Point mutants of a minibinder against a CheW-like domain-containing protein

The target is a CheW-like domain-containing protein from Jeotgalibaca.

Target sequence: MQLVIFSLKDKVYAIRSSEVEEITDPQKWTDVPQSPAWLLGLINLRGNVISLIDFDKFLNNHQNPINEENLCYNNTVIINSGNRKVAFALGKVEEVIDIEDDHIQLAEEQVNDAIEGVLFRDDQIVNLINLPTLFSKNEG

Starting binder sequence: LSEAGKRALRNFLKSGPNPYAAMDAFLFILEQMPDSEPDADIERRIDIYREQLRALSEEVAREFDAEAARIRRERAARKAQ

Here is the predicted structure of the unmutated complex.
């Protein structure tokens, strides 16, 4: 399978490249009144209105101020999964890799349900995201 | 509620060619709100989003209301369990 690898703080994540429509530069957004903390706003990408999501807040459900430094928002990743098209604001996309499916170790229980499994690469643990599960959770 | 923010959002949405994409973005936001969120907050967002969509297309605003009704029913069903 082919994976898009990105870093976020001190952790490394992956999303299946088949769910990634585009990787681009940071985007300016329009605020949405009364929006959740994980939503930066809306962007217009070639005529399409897309939600721009702070990935860290959305994944971790951890609110707080994460920060004002969200840091080095360096890449926008447009996701197309399950009839949902959204954008994640990410720290940095590191690389795109091909890997054998049996290199993914399935998550044990009770980790974040949105983590499908892990793989080891270059002395790092890479957390594979299950996007359908991430989008279907009502509470993190 | 900022009226200037609502106007800026409306102007942004009018510059886009597809009001159904705006509807899908708003529905996504509503679907991701936790069941613990007070119903009054959900309704306030529904009202704001409907008015933004109505400025683009009455048909899209009606379709948004139908989808919002589904979201309300699903939340109520989950809370009753």

All structures and effects on binding described here come from computation, and none has been measured.

The first mutant carries R78P in helix 4 of the binder, where Arg78 only grazes target Asn138. Predicted affinity falls sharply relative to the parent sequence, meaning the best design so far, here the starting binder. The mutant cannot be placed reliably on the target. So marginal a contact hardly explains the loss, and a likelier cause is that proline, which lacks a backbone amide hydrogen, disrupts the helix.

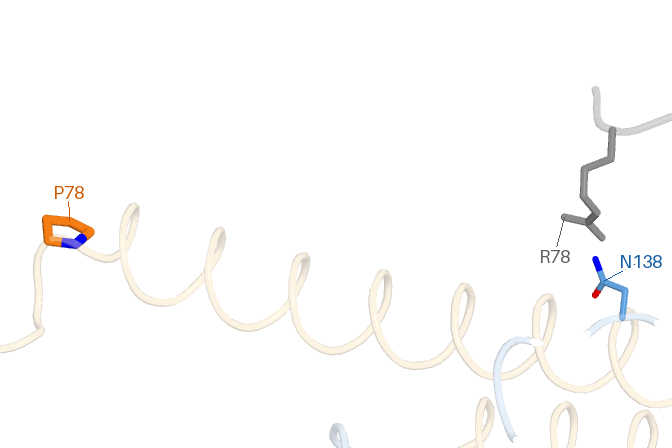
R78P overlaid on the parent pose near target Asn138, with the old side chain in gray, the new one in orange and target residues in blue. The close-ups each come from a single predicted structure, whose polar contacts are dashed; some don't hold up in repeat predictions, and the text doesn't count them.

F12H alters binder helix 1, where Phe12 lies against target Thr30, Leu42, Ile43, Asn44 and Val49. The result is a large fall in predicted affinity, and no dependable binding mode emerges. Histidine keeps a flat ring but is smaller and more polar, which probably suits this largely nonpolar patch poorly.

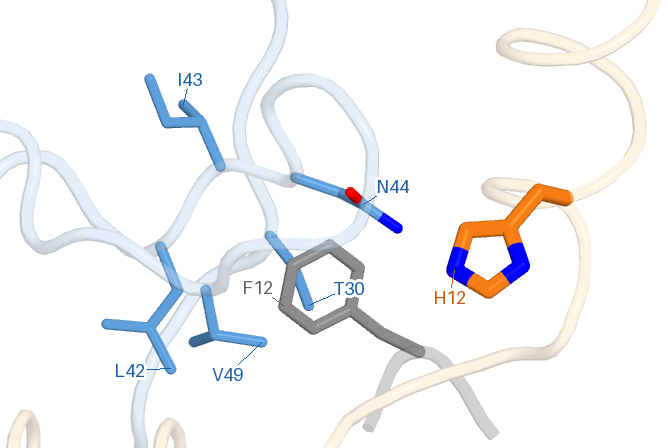
F12H overlaid on the parent pose, with target Thr30, Leu42, Ile43, Asn44 and Val49.

The neighboring binder residue, Leu13, rests on target Val49 and is shortened in L13A. Predicted affinity drops steeply, leaving the bound arrangement uncertain. Alanine favors helices, so the likely cost is the loss of leucine's close fit, either against the target strand or within the binder.

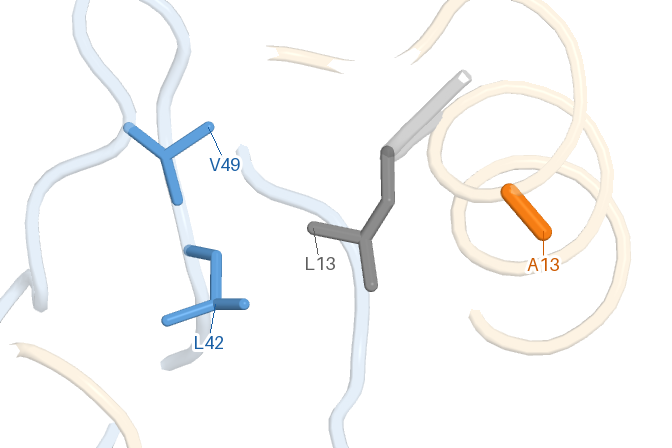
L13A superimposed on the parent pose beside target Leu42 and Val49.

In binder helix 2, I29S replaces an isoleucine that contacts Pro36 and Leu39 in a target loop. This mutant falls far below the parent sequence in predicted affinity, and its position on the target is unresolved. A small, polar serine would presumably leave the two hydrophobic loop residues poorly covered.

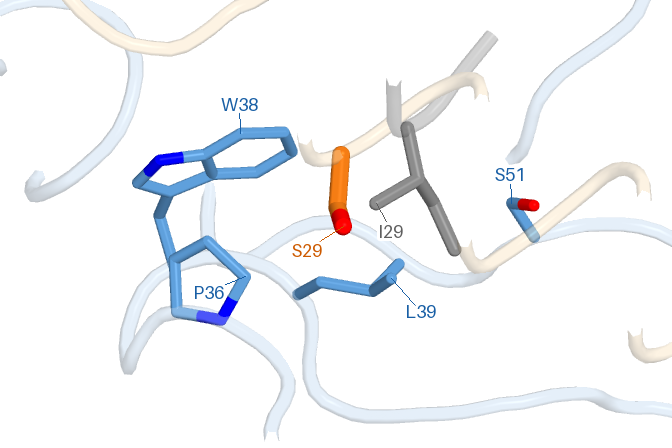
I29S with target Pro36, Trp38, Leu39 and Ser51.

L13F puts an aromatic ring in place of the helix 1 leucine that meets target Val49. Predicted affinity falls heavily, with no trustworthy model of the complex. Since both a smaller and a larger nonpolar residue do poorly, binder position 13 appears to depend on the size and branched shape of leucine as well as its hydrophobicity.

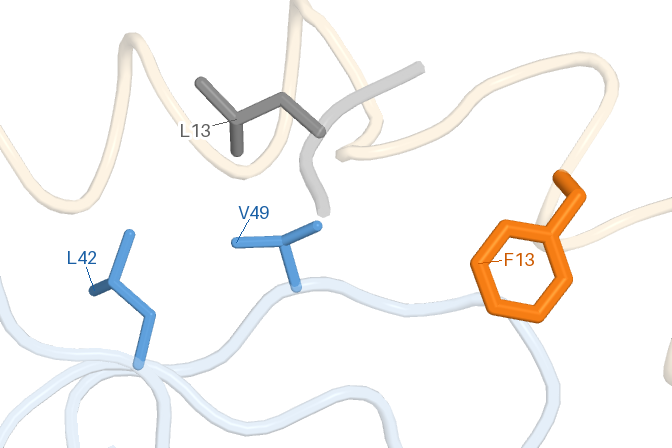
L13F overlaid on the parent pose, with target Leu42 and Val49.

One turn earlier in helix 1, binder Leu9 touches target Val32, and L9K exchanges it for lysine. There is a steep fall in predicted affinity. The new contacts cannot be assigned with confidence, but a charged amine beside a valine would plausibly lose water without gaining a partner.

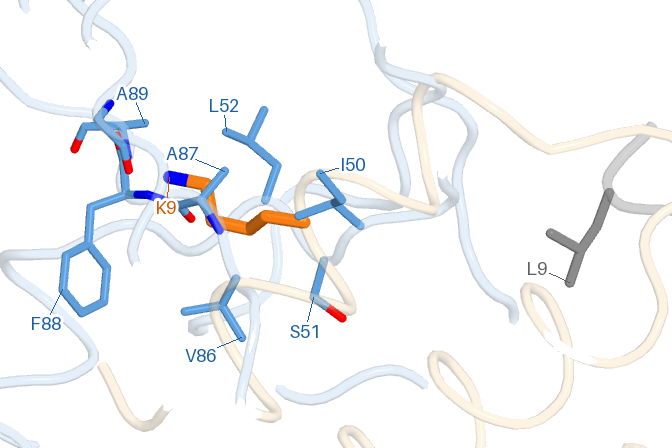
L9K superimposed on the parent pose, with target residues including Ile50, Ser51, Leu52, Val86 and Phe88.

N18Q lengthens a side chain in the loop between binder helices 1 and 2, where Asn18 has no persistent contact with the target. Predicted affinity falls sharply, and the mutant has no well-defined placement. The contacts do not explain this. Asparagine often stabilizes turns and helix starts by hydrogen bonding to nearby backbone, a role that glutamine may fill less well.

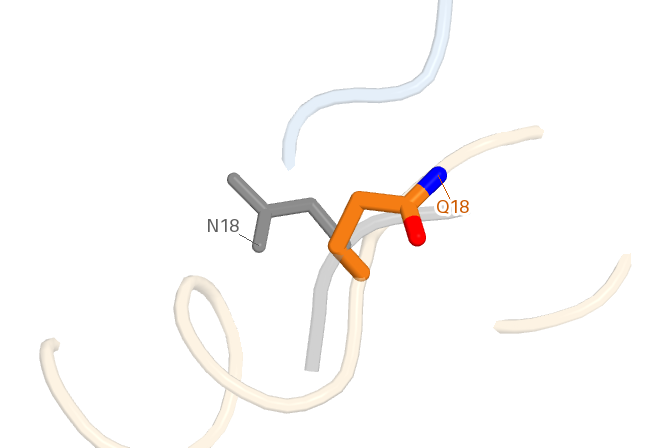
N18Q overlaid on the parent pose, with no target residue near enough to show.

L9H places histidine at the helix 1 site where leucine meets target Val32. The mutation brings a large drop in predicted affinity and yields no reliable complex. Taken with L9K, it suggests that polar side chains, whether flexible or ring-shaped, are poor substitutes for leucine against this nonpolar part of the target loop.

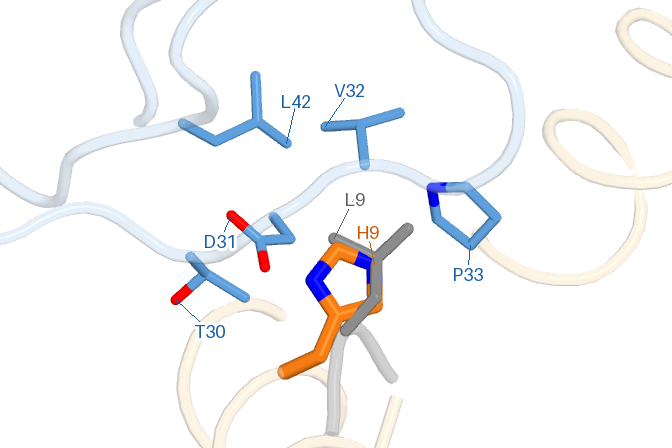
L9H with target Thr30, Asp31, Val32, Pro33 and Leu42.

A21S adds a hydroxyl near the start of binder helix 2, where Ala21 makes only glancing contact with target Val49. Predicted affinity rises greatly, and this mutant becomes the parent sequence. Ser21 sits against target Asn48 and Val49 and forms a hydrogen bond to the Val49 backbone, while binder Ala22 also gains contact with Val49. The hydroxyl probably satisfies an exposed backbone group of the target strand, and it is small enough to let the helix lie close.

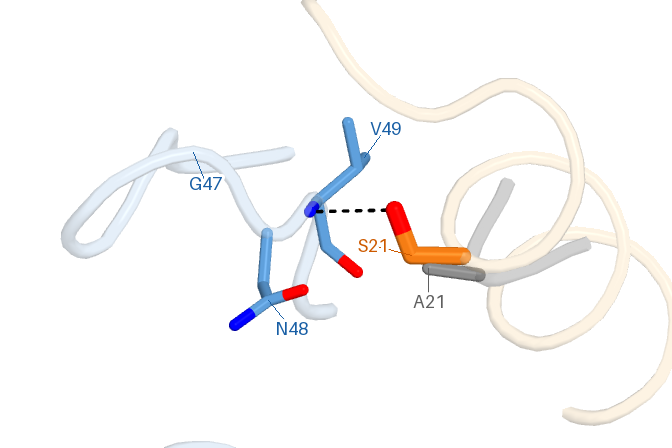
A21S with target Gly47, Asn48 and Val49.

On the parent sequence now carrying Ser21, A22V enlarges the helix 2 alanine that lies against target Val49. Predicted affinity falls by a wide margin. Val22 still reaches Val49, but binder Ser21 loses its packing against target Asn48 and Val49, and binder Leu9 loses target Val32. The branched side chain seems to wedge the surfaces apart, keeping its own contact at the expense of others.

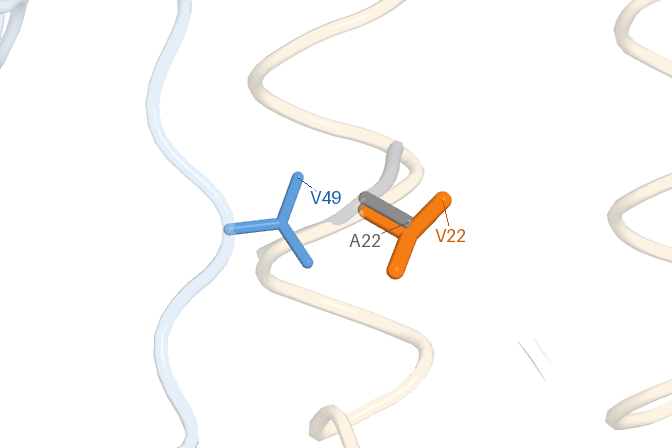
A22V beside target Val49.

F28M changes a helix 2 residue that nestles among target Trp38, Ile53, Arg84, Val86 and Phe135. A large fall in predicted affinity follows. Met28 retains only Trp38, and a contact between binder Leu9 and target Pro33 also disappears. Methionine is hydrophobic, but its narrow, flexible chain apparently cannot span this pocket as the phenyl ring does.

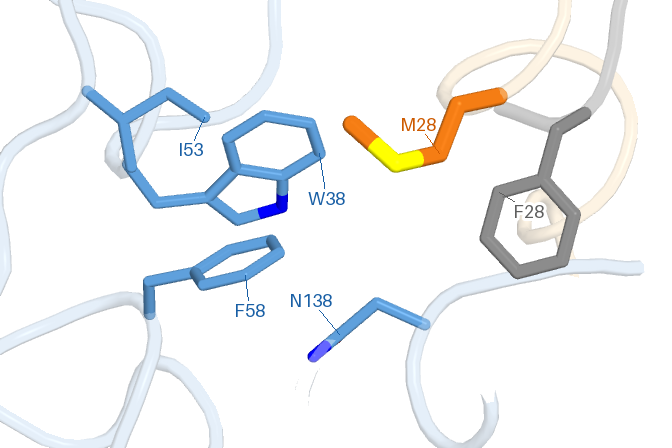
F28M with the parent binder overlaid on the mutant pose, showing target Trp38, Ile53, Phe58 and Asn138.

A22S introduces a hydroxyl where the methyl group of binder Ala22 meets target Val49. Predicted affinity drops far below that of the parent sequence, and the binding geometry becomes uncertain. Unlike Ser21, a serine here may face nonpolar surface with no hydrogen-bond partner. Together with A22V, this points to a site that needs a side chain both small and nonpolar, and alanine's stronger preference for helices may also matter.

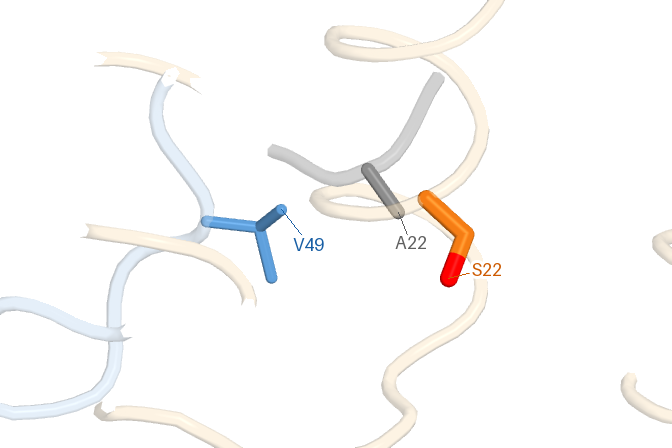
A22S superimposed on the parent pose beside target Val49.

In S21L, leucine replaces the binder serine that touches target Asn48 and Val49 and hydrogen bonds to the latter's backbone. Predicted affinity falls steeply. Leu21 contacts only Val49 and cannot make the hydrogen bond, while binder Ala22 and Phe26 part from target Val49 and Leu42, respectively. Both the missing hydroxyl and the added bulk probably unseat helix 2.

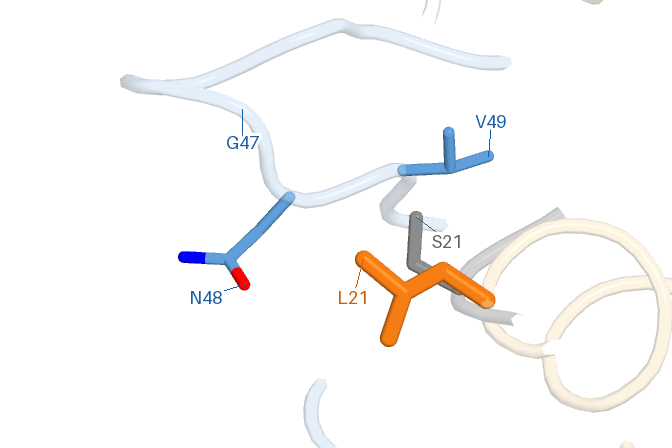
S21L with target Gly47, Asn48 and Val49.

I48F lies in binder helix 3, where Ile48 of the current parent sequence just brushes target Gln34. Predicted affinity rises, and the mutation is carried forward alongside A21S. Phe48 rests against target Pro33, although binder Tyr49 gives up its contact with target Val32. Aromatic rings pack favorably against proline, and this pairing likely outweighs the lost contact.

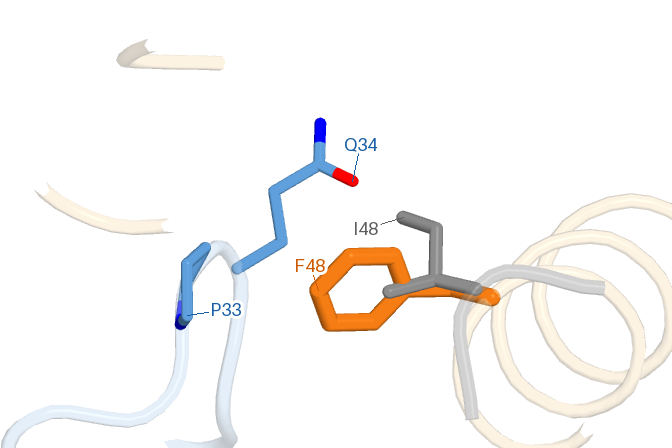
I48F with target Pro33 and Gln34.

P34D, made on the A21S+I48F parent sequence, alters the loop after binder helix 2, where Pro34 lightly touches target Asn138. Predicted affinity is essentially unchanged, and the mutation is not kept. Asp34 forms a hydrogen bond with target His62, and target Pro36 gains contact with binder Arg45 while losing binder Met33. These changes may offset each other, and an exposed hydrogen bond often adds little because water competes for it.

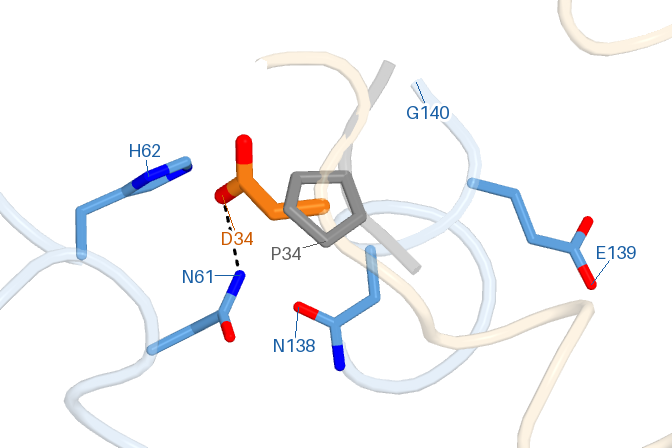
P34D with target Asn61, His62, Asn138, Glu139 and Gly140.

A8L enlarges a residue of binder helix 1 that scarcely reaches target Thr30. Predicted affinity stays about level, so the parent sequence keeps alanine. Leu8 makes the same faint contact, and binder Leu1 loses its contact with target Gln34. The position seems to lie at the rim of the interface, where extra bulk fits but finds little to pack against.

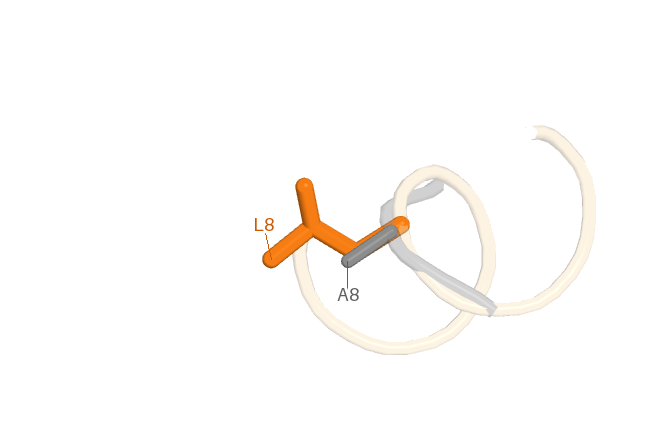
A8L, with no target residue near enough to show.

At the binder's N terminus, L1M replaces a leucine lying against target Pro33 and Gln34. No appreciable change in predicted affinity results, and Leu1 is retained. Met1 covers the same residues, and binder Pro17 picks up a contact with target Asn44. Either nonpolar chain appears adequate at this peripheral site.

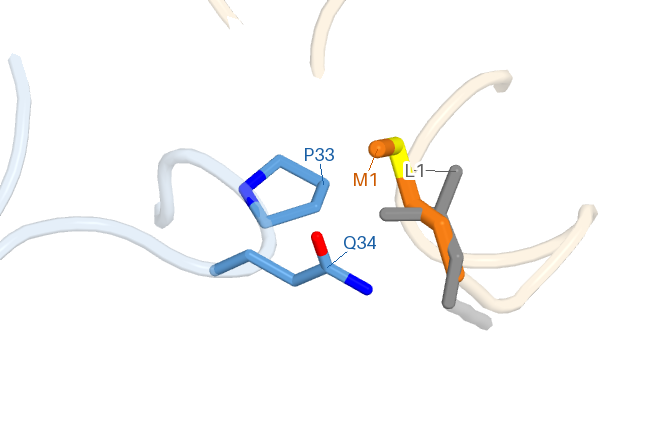
L1M with target Pro33 and Gln34.

The best design of the series is A21S+I48F, which has a confidently modelled interface and a predicted affinity far above that of the starting binder.

Final binder sequence: LSEAGKRALRNFLKSGPNPYSAMDAFLFILEQMPDSEPDADIERRIDFYREQLRALSEEVAREFDAEAARIRRERAARKAQ

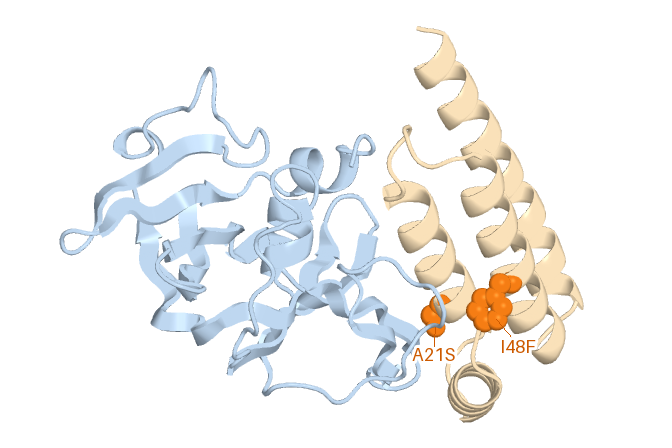
The whole final complex, with the target in pale blue, the binder in pale orange and the side chains introduced by A21S+I48F as orange spheres.

Against this target, the predictions favor a mostly hydrophobic interface built around binder Phe12 and Phe28. Phe12 covers the target surface around Leu42 and Val49, and Phe28 fills the pocket lined by target Trp38, Ile53, Val86 and Phe135. Aliphatic side chains support them, with binder Leu9 on target Val32 and Pro33 and binder Ile29 on target Pro36 and Leu39. Leucine is also preferred at binder position 13, although it is not among the final interface contacts. Beside target Val49, the binder does best with small residues: serine at 21 to hydrogen bond to the backbone, and alanine at 22 for close packing. An aromatic ring at binder position 48 suits target Pro33. The modelled interface also includes a salt bridge from binder Glu31 to target Arg84 and hydrogen bonds from binder Gln32 and Arg45 to the backbone of target Phe135 and Gln34, respectively, though no mutant tests these.

The predictions disfavor polar replacements at binder positions 9, 12, 22 and 29, bulky ones at 21 and 22, alanine or phenylalanine at 13, and methionine at 28. They also argue against proline within helix 4 and against lengthening Asn18, whose backbone hydrogen bonds to that of target Gly47 in the final complex. The mutations tried at binder positions 1, 8 and 34 are tolerated but bring no clear gain in predicted affinity.